User: The target is a bacterial four helix bundle protein: MDMVVQIYQLSTAFPNSEIYRLTSQITRAASSVPANIAEGHARGTTKIDFAHFLAIAKGSLMETETFLMLAVRLNNLTPEQANPTLSLITEISKMLTSLRYRILNN

The starting nanobody is: QVQLQESGGGLVQPGGSLRLSCAASGSISDVIGMGWYRQTPGNQRELVATIFIGVLVNYADSLKGRFTISRENAENTVYLQMNSLKPEDTAIYYCKYSELTESEELESYWGQGTQVTVSS

Predicted complex (target, then binder):
């Protein structure tokens, strides 16, 4: 399941009072992850430029993680609801870090 | 060397659906990106949808959720499901794959394109 889709689905459980705060912020952050990678790839750019977009994408991914953890702390989600998506975020973070390292080190 | 074969294009009436596929063959190694682009006469190719690292999906904002990209893990095949087709979707659709080679070079490959025509 796509991480971005999971975030949107989880955010449907947020109360209406959070629409302009938590819901908006977490969906923006999650959507930015694939968008930044696509931009770096679509530019037909150097390895260094692509690595830059991977770093930006990882930043947005960590932002998504932070907002998801906040949603749990605010009782908008249970840990059980959030944990599968948190695990996926961790796996994606490892993949982005490994890919960026491979690009920059040769 | 990666070779790409698109299929599934054709003529369809407005409101209809098509499913494009793109299969990669040859020396397939570490594919990091797969995607679809389209081109109308006189215009540049535009992004339709991409999948990166098997899990990160991106769509062009203008498609309003009418298109879905997916992949078949076992066969290095990427699909584009196109629903609620409009005449504006008439274009040549190209698949694009990207890989990181054994020498850590980023290489991209394009298919030859498949025509999608939406008209009554």
């Amino acid at each position: 399941m796509d991480m971005v889709v999971q975030i949107y689905q989880l955010s449907t459980a947020f109360p209406n009072s959070e629409i302009y705060r938590l819901t908006s912020q977490i969906t923006r952050a999650a959507s930015s992850v694939p968008a930044n990678i696509a931009e770096g790839h679509a530019r037909g750019t150097t390895k260094i430029d692509f690595a830059h977009f991977l770093a930006i994408a990882k930043g947005s991914l960590m932002e998504t993680e932070t907002f998801l953890m906040l949603a749990v702390r605010l009782n908008n989600l249970t840990p059980e609801q959030a944990n599968p998506t948190l695990s996926l975020i961790t796996e994606i973070s490892k993949m982005l870090t490994s890919l960026r390292y491979r690009i920059l080190n040769n | 060397q990666v070779q790409l074969q698109e299929s599934g294009g054709g003529l369809v009436q407005p409101g209809g659906s098509l499913r494009l596929s793109c299969a990669a063959s040859g020396s397939i190694s570490d594919v990091i990106g797969m995607g679809w682009y389209r081109q109308t006469p006189g215009n540049q190719r535009e992004l339709v949808a991409t999948i990166f690292i098997g899990v990160l999906v991106n769509y062009a904002d203008s498609l309003k959720g009418r298109f879905t990209i997916s992949r078949e893990n076992a066969e290095n095949t990427v699909y584009l499901q196109m629903n609620s087709l409009k005449p504006e979707d008439t274009a040549i659709y190209y698949c694009k794959y990207s890989e990181l080679t054994e020498s850590e070079e980023l290489e991209s490959y394009w298919g030859q394109g498949t025509q999608v025509t939406v008209s009554s």

Reply: All structures and binding effects here come from computation, not measurement.

User: Up, down, or flat: predicted binding after the binder mutation L100F?

Reply: Far down. L100, in CDR3, rests against the target's L99, R102 and I103. With phenylalanine, the binder has no reliable modelled placement, perhaps because the rigid ring fits poorly where leucine sits. The starting design remains our reference, the best so far.

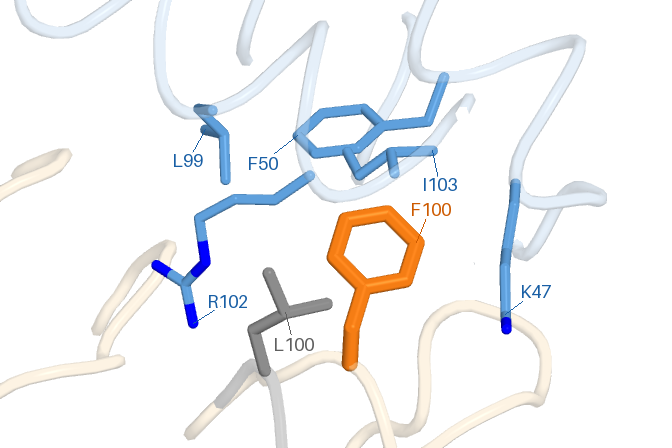
L100F, overlaid on the earlier pose, with the old side chain gray, the new one orange and target residues, including L99, R102 and I103, blue. Dashes in these pictures mark polar contacts in a single prediction; the text counts only contacts that most of the models share.

User: Say whether F52I is expected to hurt or help binding.

Reply: It hurts badly in the prediction. F52, in CDR2, lies against the target's I37, A38 and H41, and the variant cannot be placed with confidence. A shorter, branched side chain probably cannot cover this stretch of helix as a flat ring does.

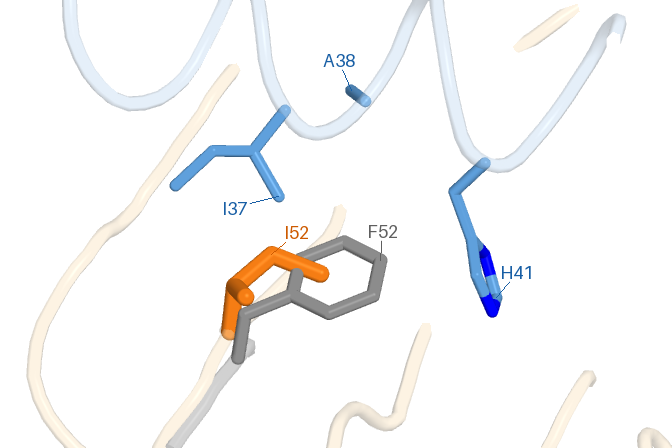
F52I beside target I37, A38 and H41.

User: With V55I and N58W, does the binder become less sticky?

Reply: No, it is predicted to become stickier. In CDR2, V55 reaches only the target's I92, whereas the longer I55 adds L88 and M95. W58 keeps asparagine's contacts with target P34 and A38 and adds A35. Both plausibly bury more nonpolar surface, though their shares cannot be separated. This variant becomes the reference.

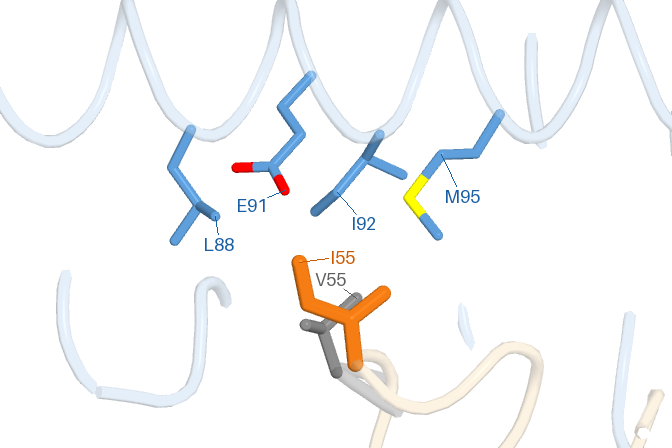
V55I among target L88, E91, I92 and M95.

User: In which direction do I55P and L56F shift affinity?

Reply: Downward; predicted affinity drops steeply. I55 covers the target's L88, I92 and M95, and L56 meets its V33 and I92. No dependable complex emerges after the change. Proline may distort CDR2, phenylalanine may crowd the helices, or both.

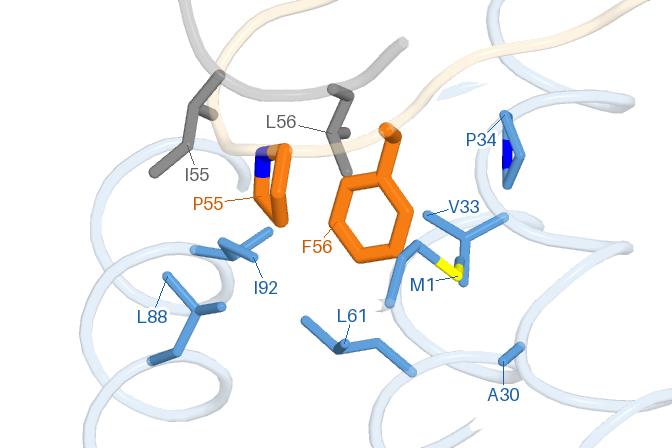
I55P and L56F near target V33, P34, L88 and I92.

User: Suppose I32V and F52M are present. Is this a poorer binder?

Reply: Yes, a poorer one, as modelled. In CDR1, I32 touches the target's F50 and L99, but the smaller valine keeps only F50. M52 retains target I37 and H41 and trades A38 for F50. Elsewhere, binder L56 gains target I37, while binder E104 loses a backbone hydrogen bond to target K47. Either the shorter reach or the missing ring could be responsible.

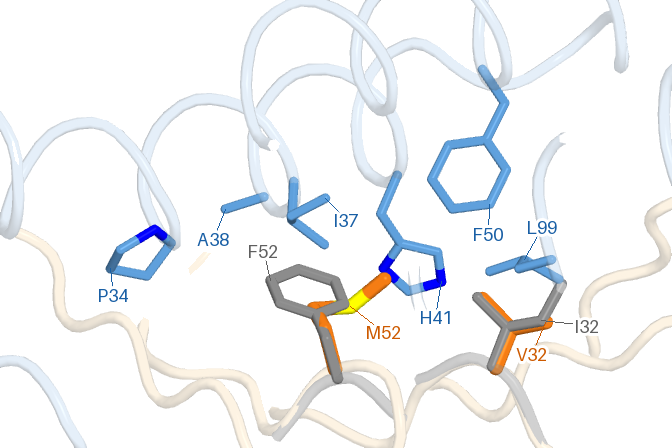
I32V and F52M with target I37, A38, H41, F50 and L99.

User: Up, down, or flat after G33K and F52P?

Reply: Computed binding is sharply down. G33, in CDR1, has no stable contact, while F52 covers the target's I37, A38 and H41. The variant finds no convincing position. Losing the ring may be enough, though a long, charged lysine in place of glycine could add trouble.

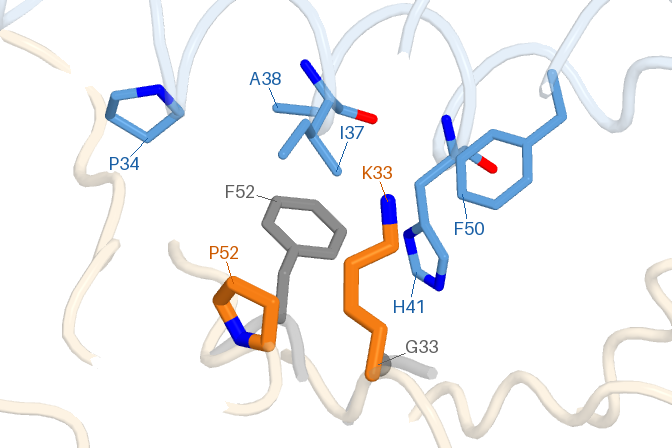
G33K and F52P, overlaid on the earlier pose, near target I37, A38, H41 and F50.

User: Does S103Y hurt or help?

Reply: Neither, by the prediction. S103, in CDR3, makes no lasting contact, and tyrosine only grazes the target's N106. The ring probably stays mostly in solvent, and the mutation is not kept.

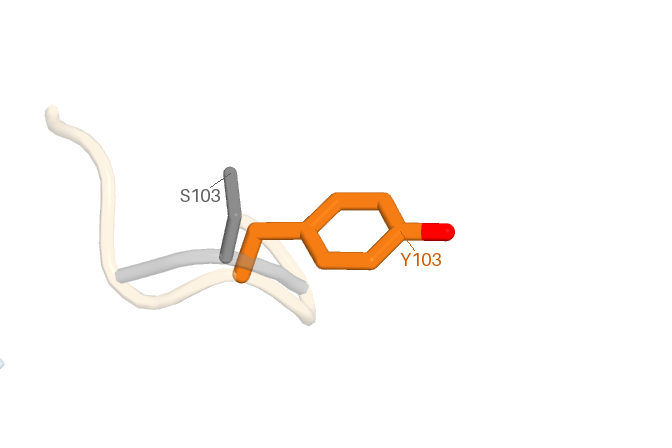
S103Y, with no target residue near enough to draw.

User: With G33Y and F52L, is the binder less sticky?

Reply: Yes, it is predicted to be less sticky. Unlike glycine, Y33 touches the target's I37, H41 and F50 and hydrogen bonds to the I37 backbone. However, L52 exchanges target H41 for P34, and binder I32 loses target L99. The new ring apparently does not make up for the one removed, although this round isolates neither mutation.

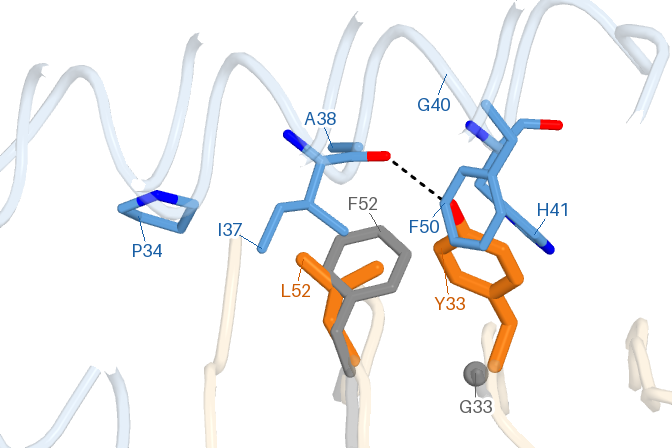
G33Y and F52L against target P34, I37, A38, H41 and F50.

User: Predict which way I53P and L106T move affinity.

Reply: Downward; a large drop is expected. I53 in CDR2 leans on the target's M95, and L106 in CDR3 on its F50. The variant's placement is uncertain. Proline restricts the backbone and threonine offers less nonpolar surface, so either could undo a hydrophobic contact.

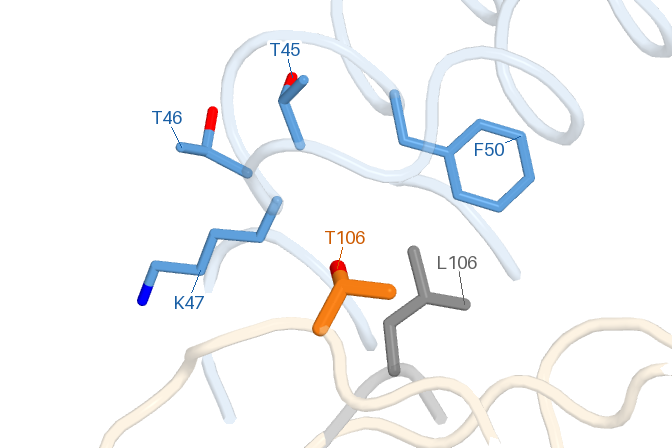
L106T near target T45, T46, K47 and F50.

User: Suppose it carries L56A and L100K. Does it bind more poorly?

Reply: Yes, far more poorly in the prediction. L56 sits against the target's V33 and I92, and L100 against its R102 and I103; without them, no trustworthy arrangement appears. Alanine may leave a gap, and lysine would bring positive charge close to target R102.

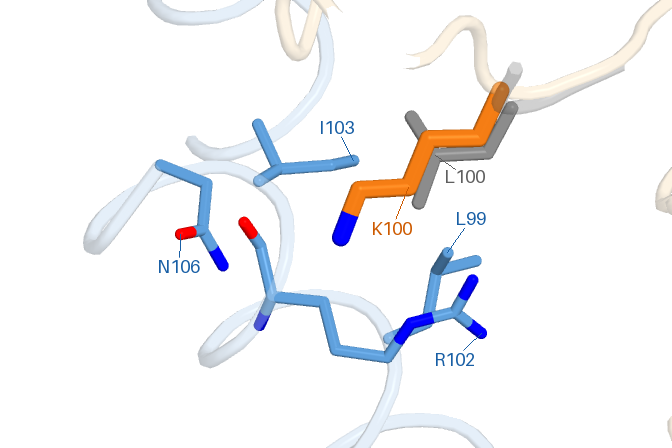
L100K, overlaid on the earlier pose, beside target L99, R102, I103 and N106.

User: Binding after L100G and E104T: up, down, or flat?

Reply: Down, as computed. Glycine gives up leucine's contacts with the target's R102 and I103. T104, also in CDR3, loses glutamate's salt bridge to target R102 and contact with N106, while binder I32 loses target L99. Binder T101, S103 and T104 all form backbone hydrogen bonds with target K47, but these seem not to repay the lost packing and charge pairing.

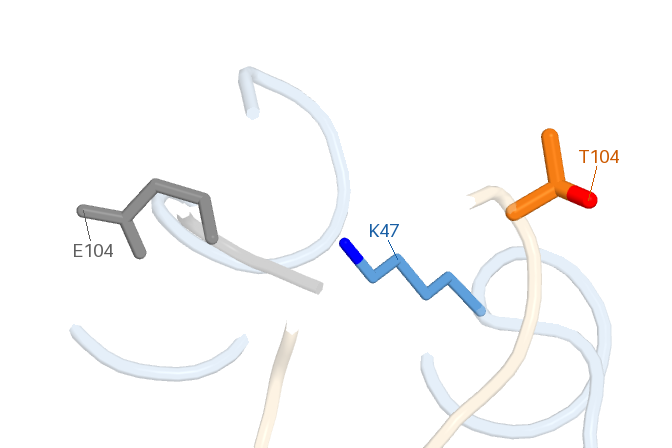
E104T by target K47, with the old binder overlaid on the new pose.

User: Do K96V and L106E help or hurt?

Reply: Neither; predicted binding is about level. In CDR3, V96 drops lysine's contact with the target's H41, while E106 leaves target F50 to touch and hydrogen bond with H41. Binder I53 gains target L96, but binder I32 and E104 lose their links to target L99 and K47, respectively. Gains and losses may cancel, and the reference stands.

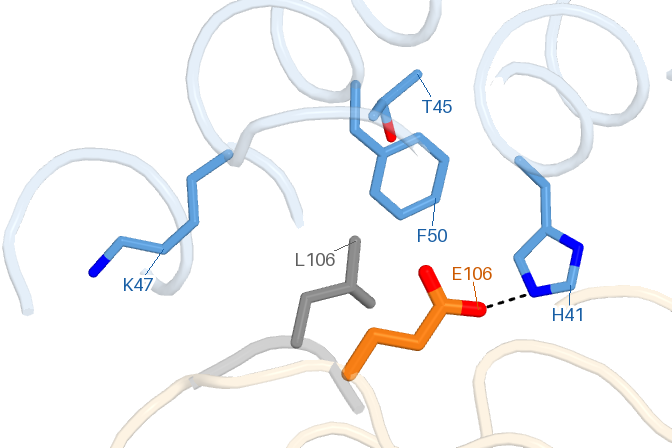
L106E with target H41, T45, K47 and F50.

User: Is the T50I and E104W variant less sticky?

Reply: Yes, less sticky in the model. In CDR2, I50 reaches the target's H41, where threonine has no steady partner. W104 keeps the backbone hydrogen bond to target K47, lies against R102 and N106, and hydrogen bonds to N106, but cannot form the salt bridge. That loss, shared with the E104T round, suggests the charge matters, though neither round changes it alone.

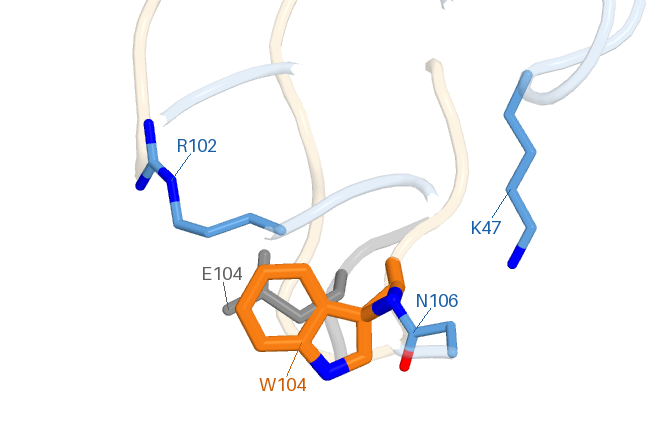
E104W beside target K47, R102 and N106.

User: In which direction do F52Y and W58Y shift affinity?

Reply: Upward; predicted affinity rises. Y52 still covers the target's I37, A38 and H41, Y58 still covers its P34, A35 and A38, and binder I55 adds target E91. Tyrosine preserves an aromatic face at both sites, but such similar contacts do not clearly explain the gain. Both mutations enter the reference.

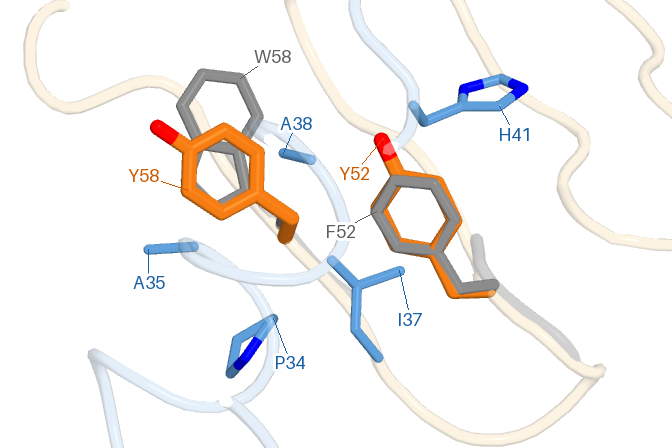
F52Y and W58Y along target P34, A35, I37, A38 and H41.

User: Suppose Y52M is present. Is the binder poorer?

Reply: Yes, it is predicted to be poorer. Methionine keeps the target's I37 and H41 but misses A38. Binder L56 gains target I37, and binder I55 loses target E91. This single change supports the inference that a broad ring suits the helix better than a flexible chain. Y52 stays.

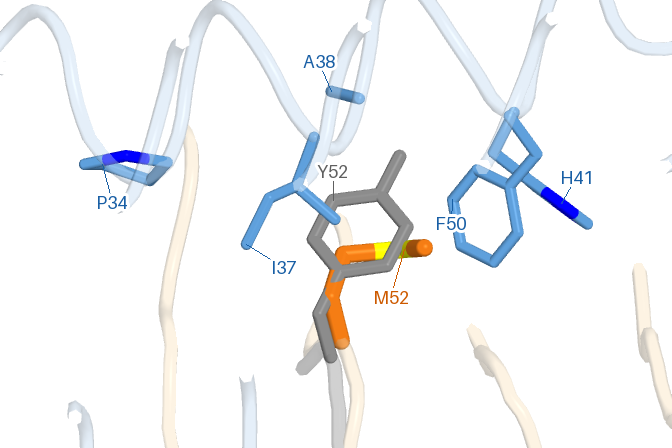
Y52M near target I37, A38 and H41.

User: Up, down, or flat after V57Y?

Reply: Predicted binding is up. In CDR2, both valine and tyrosine touch the target's D2. The larger side chain may cover it more fully, but the unchanged partner leaves the reason open. V57Y joins the reference.

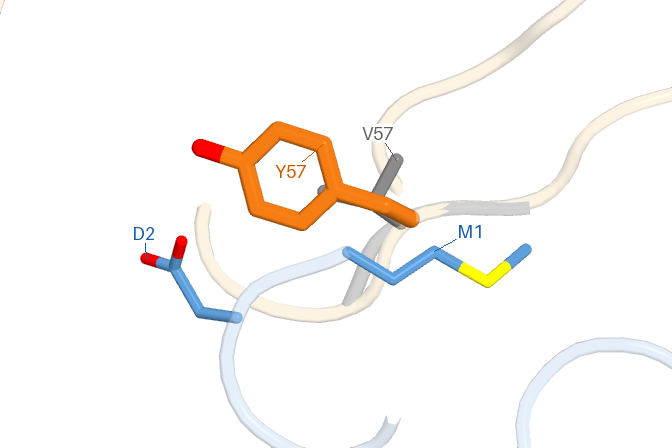
V57Y beside target M1 and D2.

User: Which design is best overall, and what does this target want?

Reply: The best carries F52Y, V55I, V57Y and N58Y, all in CDR2. Its interface is confidently modelled, and it is predicted to bind far better than the start.

Its sequence is: QVQLQESGGGLVQPGGSLRLSCAASGSISDVIGMGWYRQTPGNQRELVATIYIGILYYYADSLKGRFTISRENAENTVYLQMNSLKPEDTAIYYCKYSELTESEELESYWGQGTQVTVSS

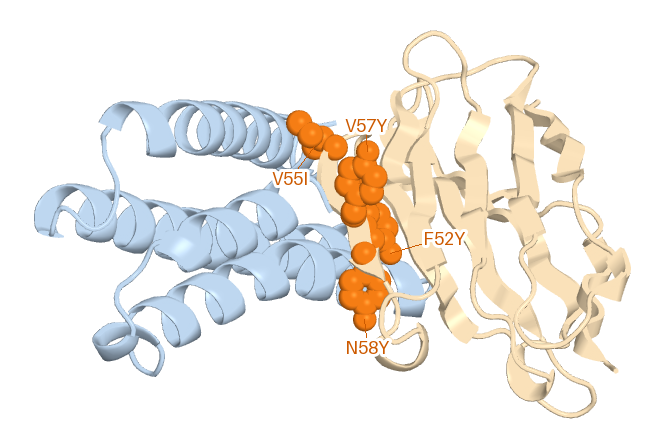
The final complex, with the target pale blue, the binder pale orange and side chains changed from the start as orange spheres.

The predictions favor aromatic rings at binder positions 52 and 58, against the target helix from P34 to H41, with two tyrosines the best pair tried, and another tyrosine at 57 beside target D2. They favor aliphatic side chains at 53, 55 and 56 over the target's nonpolar V33, L88, I92, M95 and L96.

Outside CDR2, the favored binder keeps L100 against target R102 and I103, I32 and L106 against target F50, and S98 hydrogen bonded to target H41. Its acidic D30 and E104 pair with target R102, and E105 with target K47.

The predictions disfavor removing the ring at binder position 52 or putting phenylalanine at 100. From paired mutations only, they also caution against prolines in CDR2, glycine or lysine at 100, and losing the charge at 104. Extra contacts elsewhere do not reliably make up for such losses.